Biochemist: The target is a DUF6630 family protein from Metabacillus fastidiosus: MDLYSKIIKEKIFSVKEAEEAFDYLNDNYYVAYIDWKLDFEDVVYNLNLLLHKLGYEQLELRDNDDLLGEEAIEYIAKYINNENWECISIDVDTDGLYIGIVNLRHIEELEKAVEQLGYKLYRY

The binder is a nanobody, numbered sequentially along its chain, and starts as: QVQLVESGGALVQPGGSLRLSCAASGFTGNDYHSRWYRQAPGKEREWVAGMVASTRRTSYEDSVKGRFTISRDDARNTVYLQMNSLKPEDTAVYYCNVIGDSNYWGQGTQVTVSS

Modelled complex:
Amino acid sequence: MDLYSKIIKEKIFSVKEAEEAFDYLNDNYYVAYIDWKLDFEDVVYNLNLLLHKLGYEQLELRDNDDLLGEEAIEYIAKYINNENWECISIDVDTDGLYIGIVNLRHIEELEKAVEQLGYKLYRY
Amino acid sequence: QVQLVESGGALVQPGGSLRLSCAASGFTGNDYHSRWYRQAPGKEREWVAGMVASTRRTSYEDSVKGRFTISRDDARNTVYLQMNSLKPEDTAVYYCNVIGDSNYWGQGTQVTVSS
């Protein structure tokens, strides 16, 4: 079960209020909340929780203490993204982002669904 | 070589506005993260605002949220900080910080908010 299935197939935002839906997605490692000030090592840790849920190999990256929050996500995404999967974020107008890893074939449909809810999806 | 030049610091009264500029030269293209930091007398340098290179998404420290706006002009390779509703606690040296192939800092511009 992945983020696409929760949003598109199970329609989590139709059966839950937005805050409750994001709490559920975050608590169950479909997304990870990344604050603007989170250091590089902690961003890697959070993205590894998502990779673990998907059954993928954990990242082993050298620390880069110049990069914070979304800056770190942009850098780390290059190690996650491939012909099958892409790192994305959903901006709900808070201090941070909800990061997810989604199948590339579903990303355009997911982006449209997220934008219809009034949120912005960023690709990396 | 990369060079950052800040300008726009001044003495202003509480409630006033000020726009800081940071002219960036020596970069190839516009692929750099942009940040503003500030350092008040006797305090550590603190992050104020940031803009991510690829997404241009902005973020702000809680105490300046709603009052300050980071922006950039790609044609002039310049980063701005618009500061509105200024308070005495905003008094600091403001530093432009740009992260591209390396981490670059400007020399700072003084902002003083006093009646």

How does it sit?

Structural biologist: It rests on an acidic surface. The structures and binding effects here are all computed, not measured. In CDR1, H33 touches target E71 and hydrogen-bonds to E74, while R35 forms a salt bridge with E71. In CDR2, V52, S54 and T55 cover target E70, E74, Y122 and Y124, and R57 pairs with E70 and D91. CDR3's N103 hydrogen-bonds to target D66. In the framework, W47 lies against target W36, and K65 and D62 flank target D95.

Biochemist: What's the binding outcome of S54L in CDR2?

Structural biologist: A predicted improvement. Serine's side-chain hydrogen bond to target E74 goes, but the backbone bond stays, and leucine reaches target Y124. Covering that aromatic ring probably outweighs the lost bond. This mutant becomes the current lead.

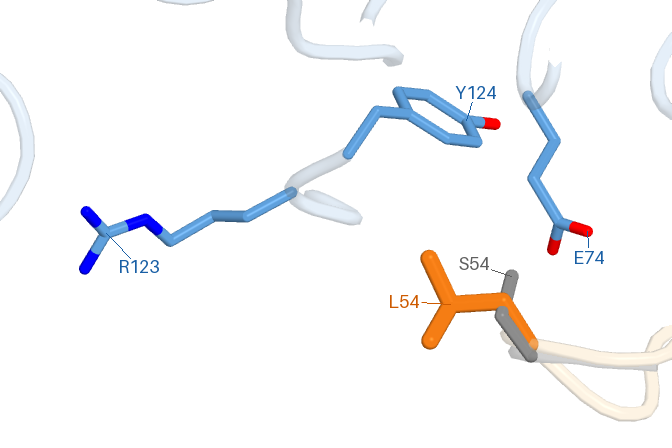
S54L near target E74 and Y124, with the old side chain gray, the new one orange and target residues blue. These views use one predicted model apiece and draw its polar contacts as dashes; the text goes by what most predictions agree on, which may be fewer bonds.

Biochemist: How does T55K, next door, change binding?

Structural biologist: It erodes predicted binding. Threonine hydrogen-bonds to target E70 and nestles against Y122 and Y124. Lysine bonds to target E74 and the R123 backbone, but gives up E70 and Y122, and binder L54 loses Y124. The site seems to suit a compact residue, so T55 stays.

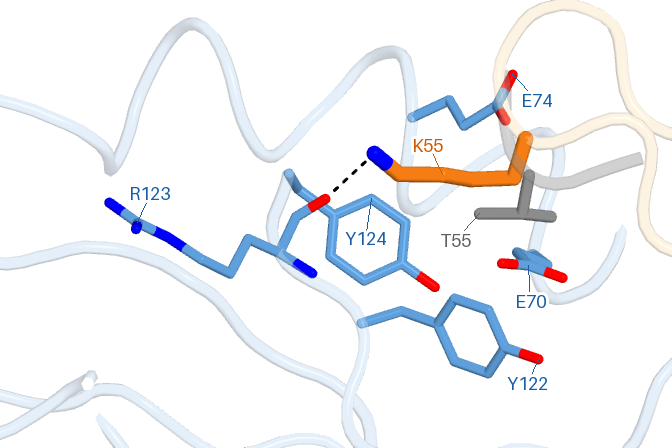
T55K with target E70, Y122, R123 and Y124.

Biochemist: Is R35K in CDR1 enhancing, neutral or detrimental?

Structural biologist: Detrimental, as modelled. Lysine keeps both the salt bridge to target E71 and the hydrogen bond to the D66 backbone, and even adds packing, so the contacts don't explain the drop. Arginine's broader charged group may span the two partners better.

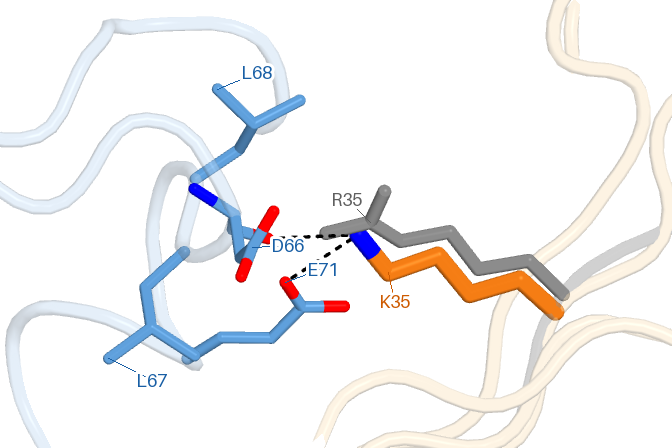
R35K beside target D66 and E71.

Biochemist: What comes of R57Q in CDR2?

Structural biologist: A reduction in predicted binding. Glutamine hydrogen-bonds to target E70 and Y122, but arginine's salt bridges to E70 and D91 disappear, along with its contact with L97. Neutral hydrogen bonds appear to be a poor trade between two carboxylates.

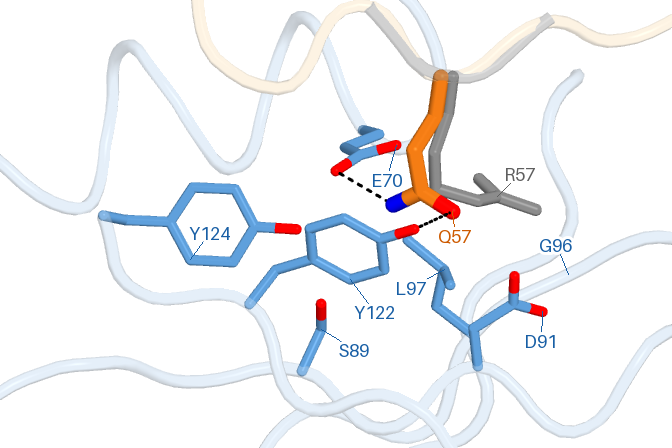
R57Q among target E70, D91, L97 and Y122.

Biochemist: Briefly, what does L54T do?

Structural biologist: It weakens computed binding. Threonine restores a side-chain hydrogen bond to target E74 but no longer reaches Y124. Like the original serine, it falls behind leucine, which suggests that contact with the ring matters more. The current lead keeps L54.

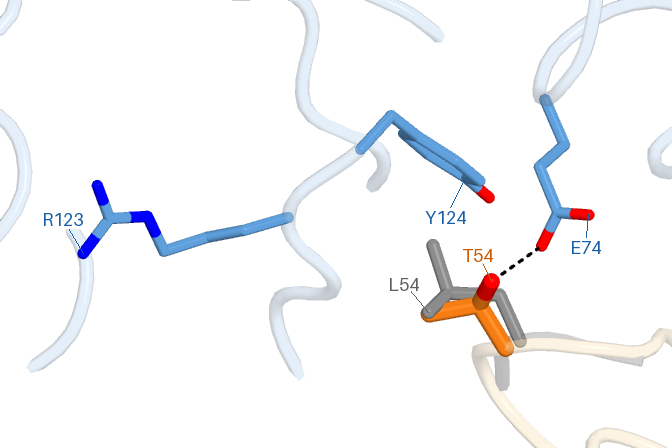
L54T near target E74 and Y124.

Biochemist: How would you classify H33K in CDR1?

Structural biologist: Strongly detrimental, by prediction. Histidine lies against target E71, whereas the lysine mutant cannot be placed on the target with confidence, so there are no new contacts to interpret. A positive charge near glutamates evidently isn't enough; the ring's shape may matter.

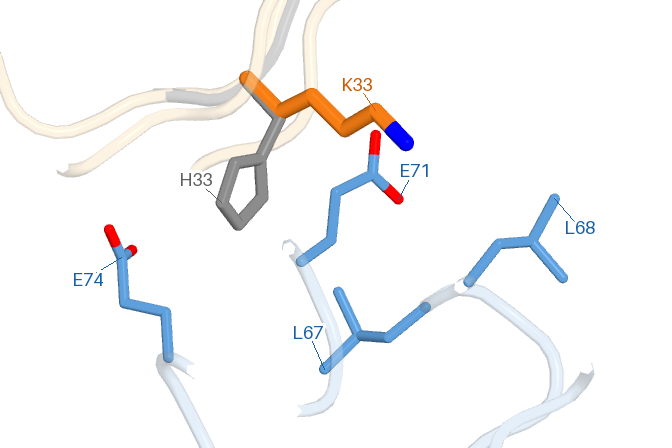
H33K laid onto the earlier design's pose, near target E71 and E74.

Biochemist: What's the outcome of S59T in CDR2?

Structural biologist: An improvement in the prediction. Serine only grazes target W36, while threonine packs against it, plausibly through the extra methyl group. Binder H33 also regains its hydrogen bond to target E74. The current lead now carries S54L/S59T.

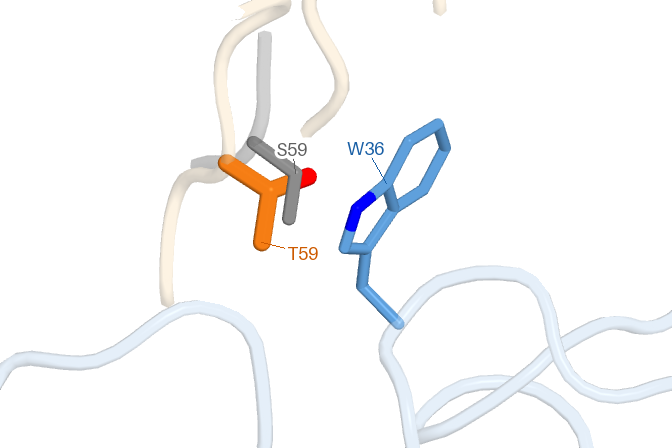
S59T beside target W36.

Biochemist: How does I99L in CDR3 affect binding?

Structural biologist: It lowers predicted binding. Isoleucine touches target D66, and leucine touches both D66 and L67. The contacts offer no reason for the loss, and show that touching more residues needn't help. I99 stays.

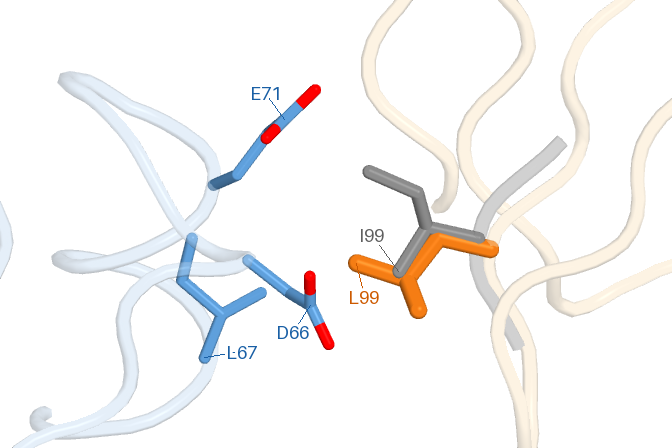
I99L near target D66 and L67.

Biochemist: Where does T59Y fall: helpful, neutral or harmful?

Structural biologist: Neutral, as computed. Tyrosine keeps target W36 and adds packing and a hydrogen bond with E70. However, binder H33 loses its bond to target E74, T55 its contact with Y124, and R57 its bond to the G96 backbone. Gains and losses may cancel, and T59 is retained.

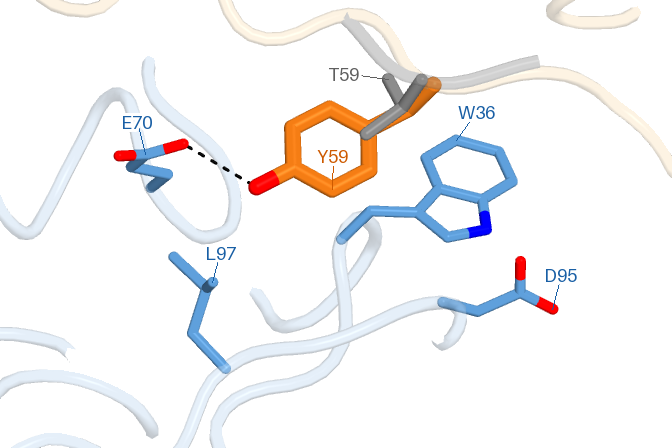
T59Y with target W36 and E70.

Biochemist: What happens to binding with R57G?

Structural biologist: A large predicted reduction. Glycine hardly reaches target E70. Both salt bridges go, as do the packing against L97 and Y122 and the bond to the G96 backbone. Glutamine keeps some packing here, which may be why it suffers less.

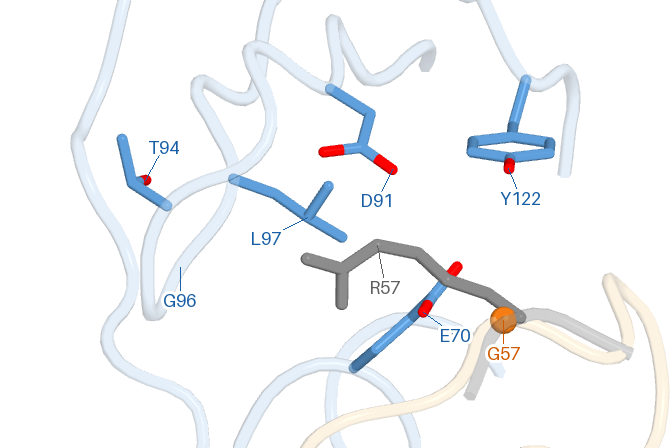
R57G among target E70, D91, G96, L97 and Y122.

Biochemist: What does T55D do?

Structural biologist: It severely erodes predicted binding, leaving no reliable placement on the target. Threonine hydrogen-bonds to target E70, and aspartate would put a negative charge beside that carboxylate, so repulsion is a likely cause. Neither charge tried here matches the neutral threonine.

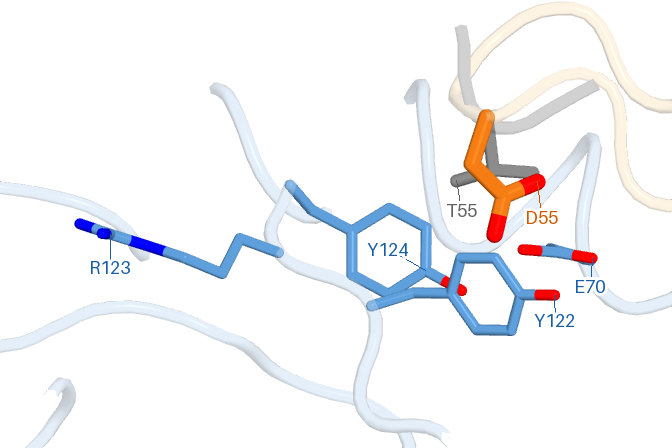
T55D laid onto the earlier design's pose, near target E70, Y122 and Y124.

Biochemist: Which category does H33R belong in?

Structural biologist: Strongly detrimental in the prediction. Arginine touches target L67 and E71, but forms no salt bridge and loses histidine's hydrogen bond to E74. Contacts also shift across CDR2, with binder L54 leaving target Y124. Taken with lysine, this suggests that long cationic side chains fit poorly here.

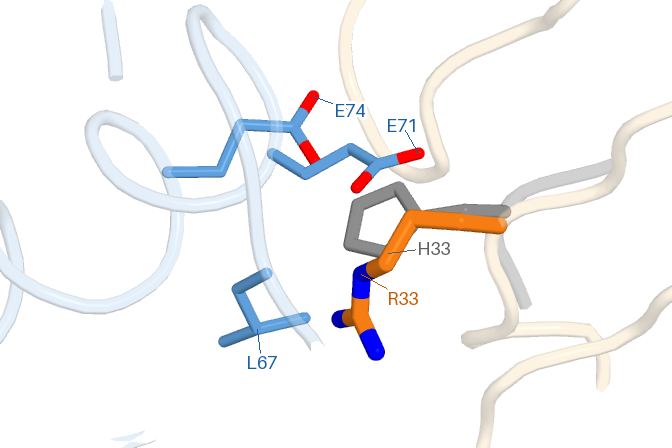
H33R with target L67, E71 and E74.

Biochemist: And the result of R57E?

Structural biologist: A large drop in modelled binding. Glutamate still packs against target E70, L97 and Y122, but puts a negative charge near E70 and D91, where arginine makes salt bridges. It fares worse than the similarly sized glutamine, which points to charge repulsion.

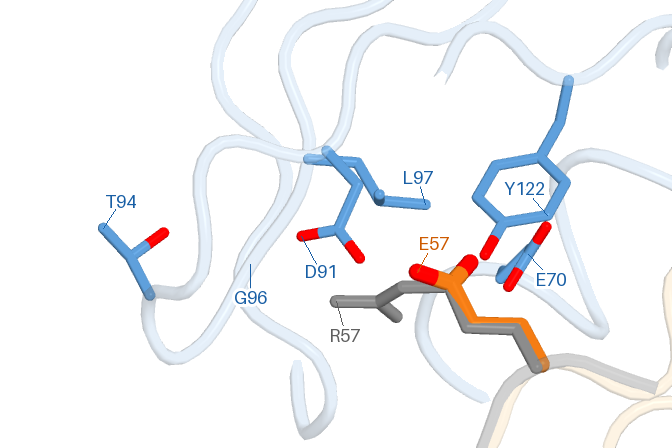
R57E among target E70, D91, L97 and Y122.

Biochemist: How does A53N in CDR2 change things?

Structural biologist: It boosts predicted binding. Alanine just brushes target E74, whereas asparagine's amide hydrogen-bonds to it, although binder H33 loses its own bond there. Farther away, framework E61 gains a salt bridge to target K37, so the benefit may not all be local. The current lead becomes A53N/S54L/S59T.

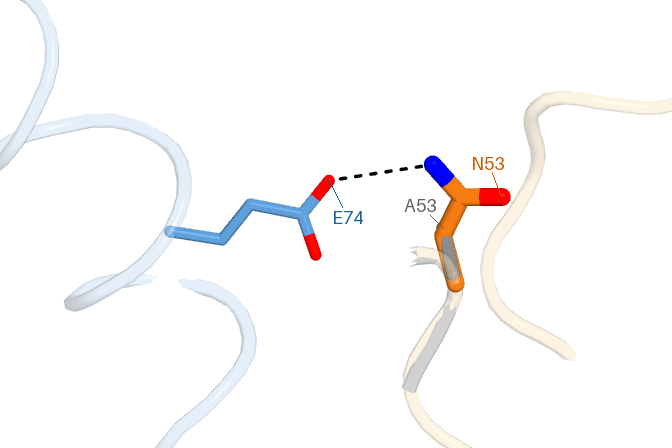
A53N beside target E74.

Biochemist: How would you class S102D in CDR3?

Structural biologist: Neutral, by prediction. Neither serine nor aspartate makes a lasting contact with the target, which probably explains the tolerance. The salt bridge from binder E61 to target K37 disappears without evident cost, so it may contribute little. S102 stays.

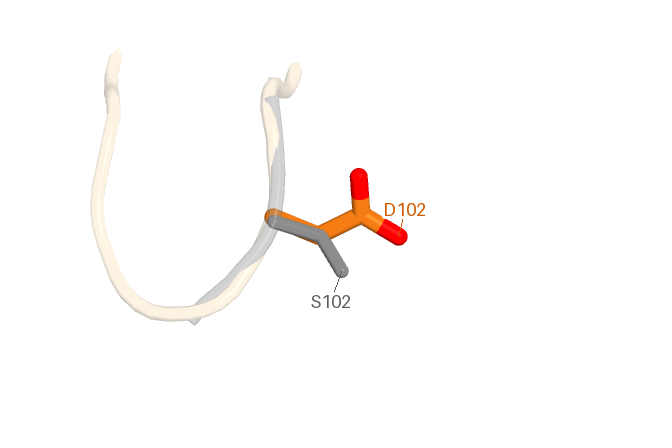
S102D, with no target residue close enough to be drawn.

Biochemist: What's the binding outcome of R35L?

Structural biologist: A large predicted reduction, with no trustworthy bound arrangement. Leucine can supply neither arginine's salt bridge to target E71 nor its hydrogen bond to the D66 backbone. Lysine keeps both and costs less, so these polar links look important.

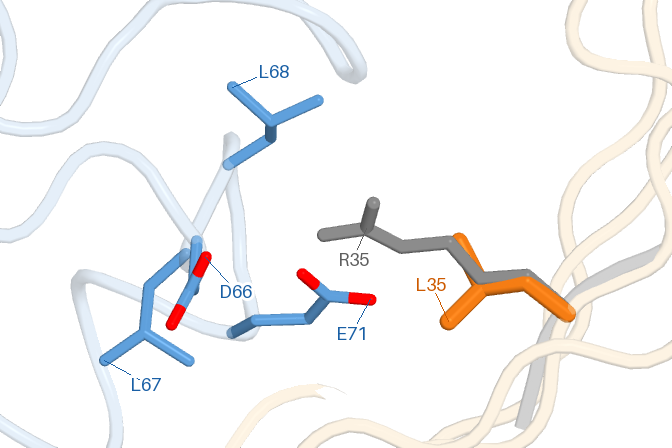
R35L laid onto the earlier design's pose, near target D66 and E71.

Biochemist: Which design comes out best overall?

Structural biologist: A53N/S54L/S59T, which has a confidently modelled interface and is predicted to bind far better than the start. Its sequence is: QVQLVESGGALVQPGGSLRLSCAASGFTGNDYHSRWYRQAPGKEREWVAGMVNLTRRTTYEDSVKGRFTISRDDARNTVYLQMNSLKPEDTAVYYCNVIGDSNYWGQGTQVTVSS

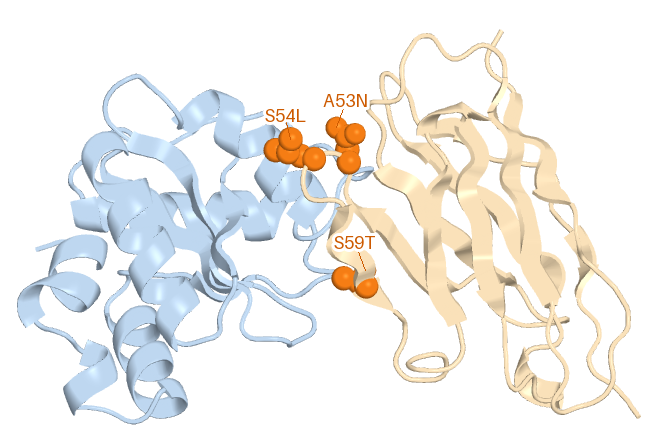
The whole final complex, with the target pale blue, the binder pale orange and the side chains that differ from the start as orange spheres.

Biochemist: So what does this target want from a binder?

Structural biologist: The predictions favor two arginines anchored in its acidic surface: binder R57 between target E70 and D91, and binder R35 linking target E71 to the D66 backbone. Around them, they favor histidine at binder position 33 against target E71, and a small, neutral hydrogen-bonding residue, threonine, at 55 beside target E70 and the two tyrosines.

The predicted gains come from modest changes in CDR2: an amide at 53 for target E74, a leucine at 54 reaching target Y124, and a threonine at 59 against target W36, where tyrosine does about as well.

They argue against acidic residues at binder positions 55 and 57, against replacing either arginine, even with lysine at 35, and against leucine at 99. They also disfavor lysine or arginine at 33 and lysine at 55: acidic as this surface is, positive charge seems to help only where the side chain fits.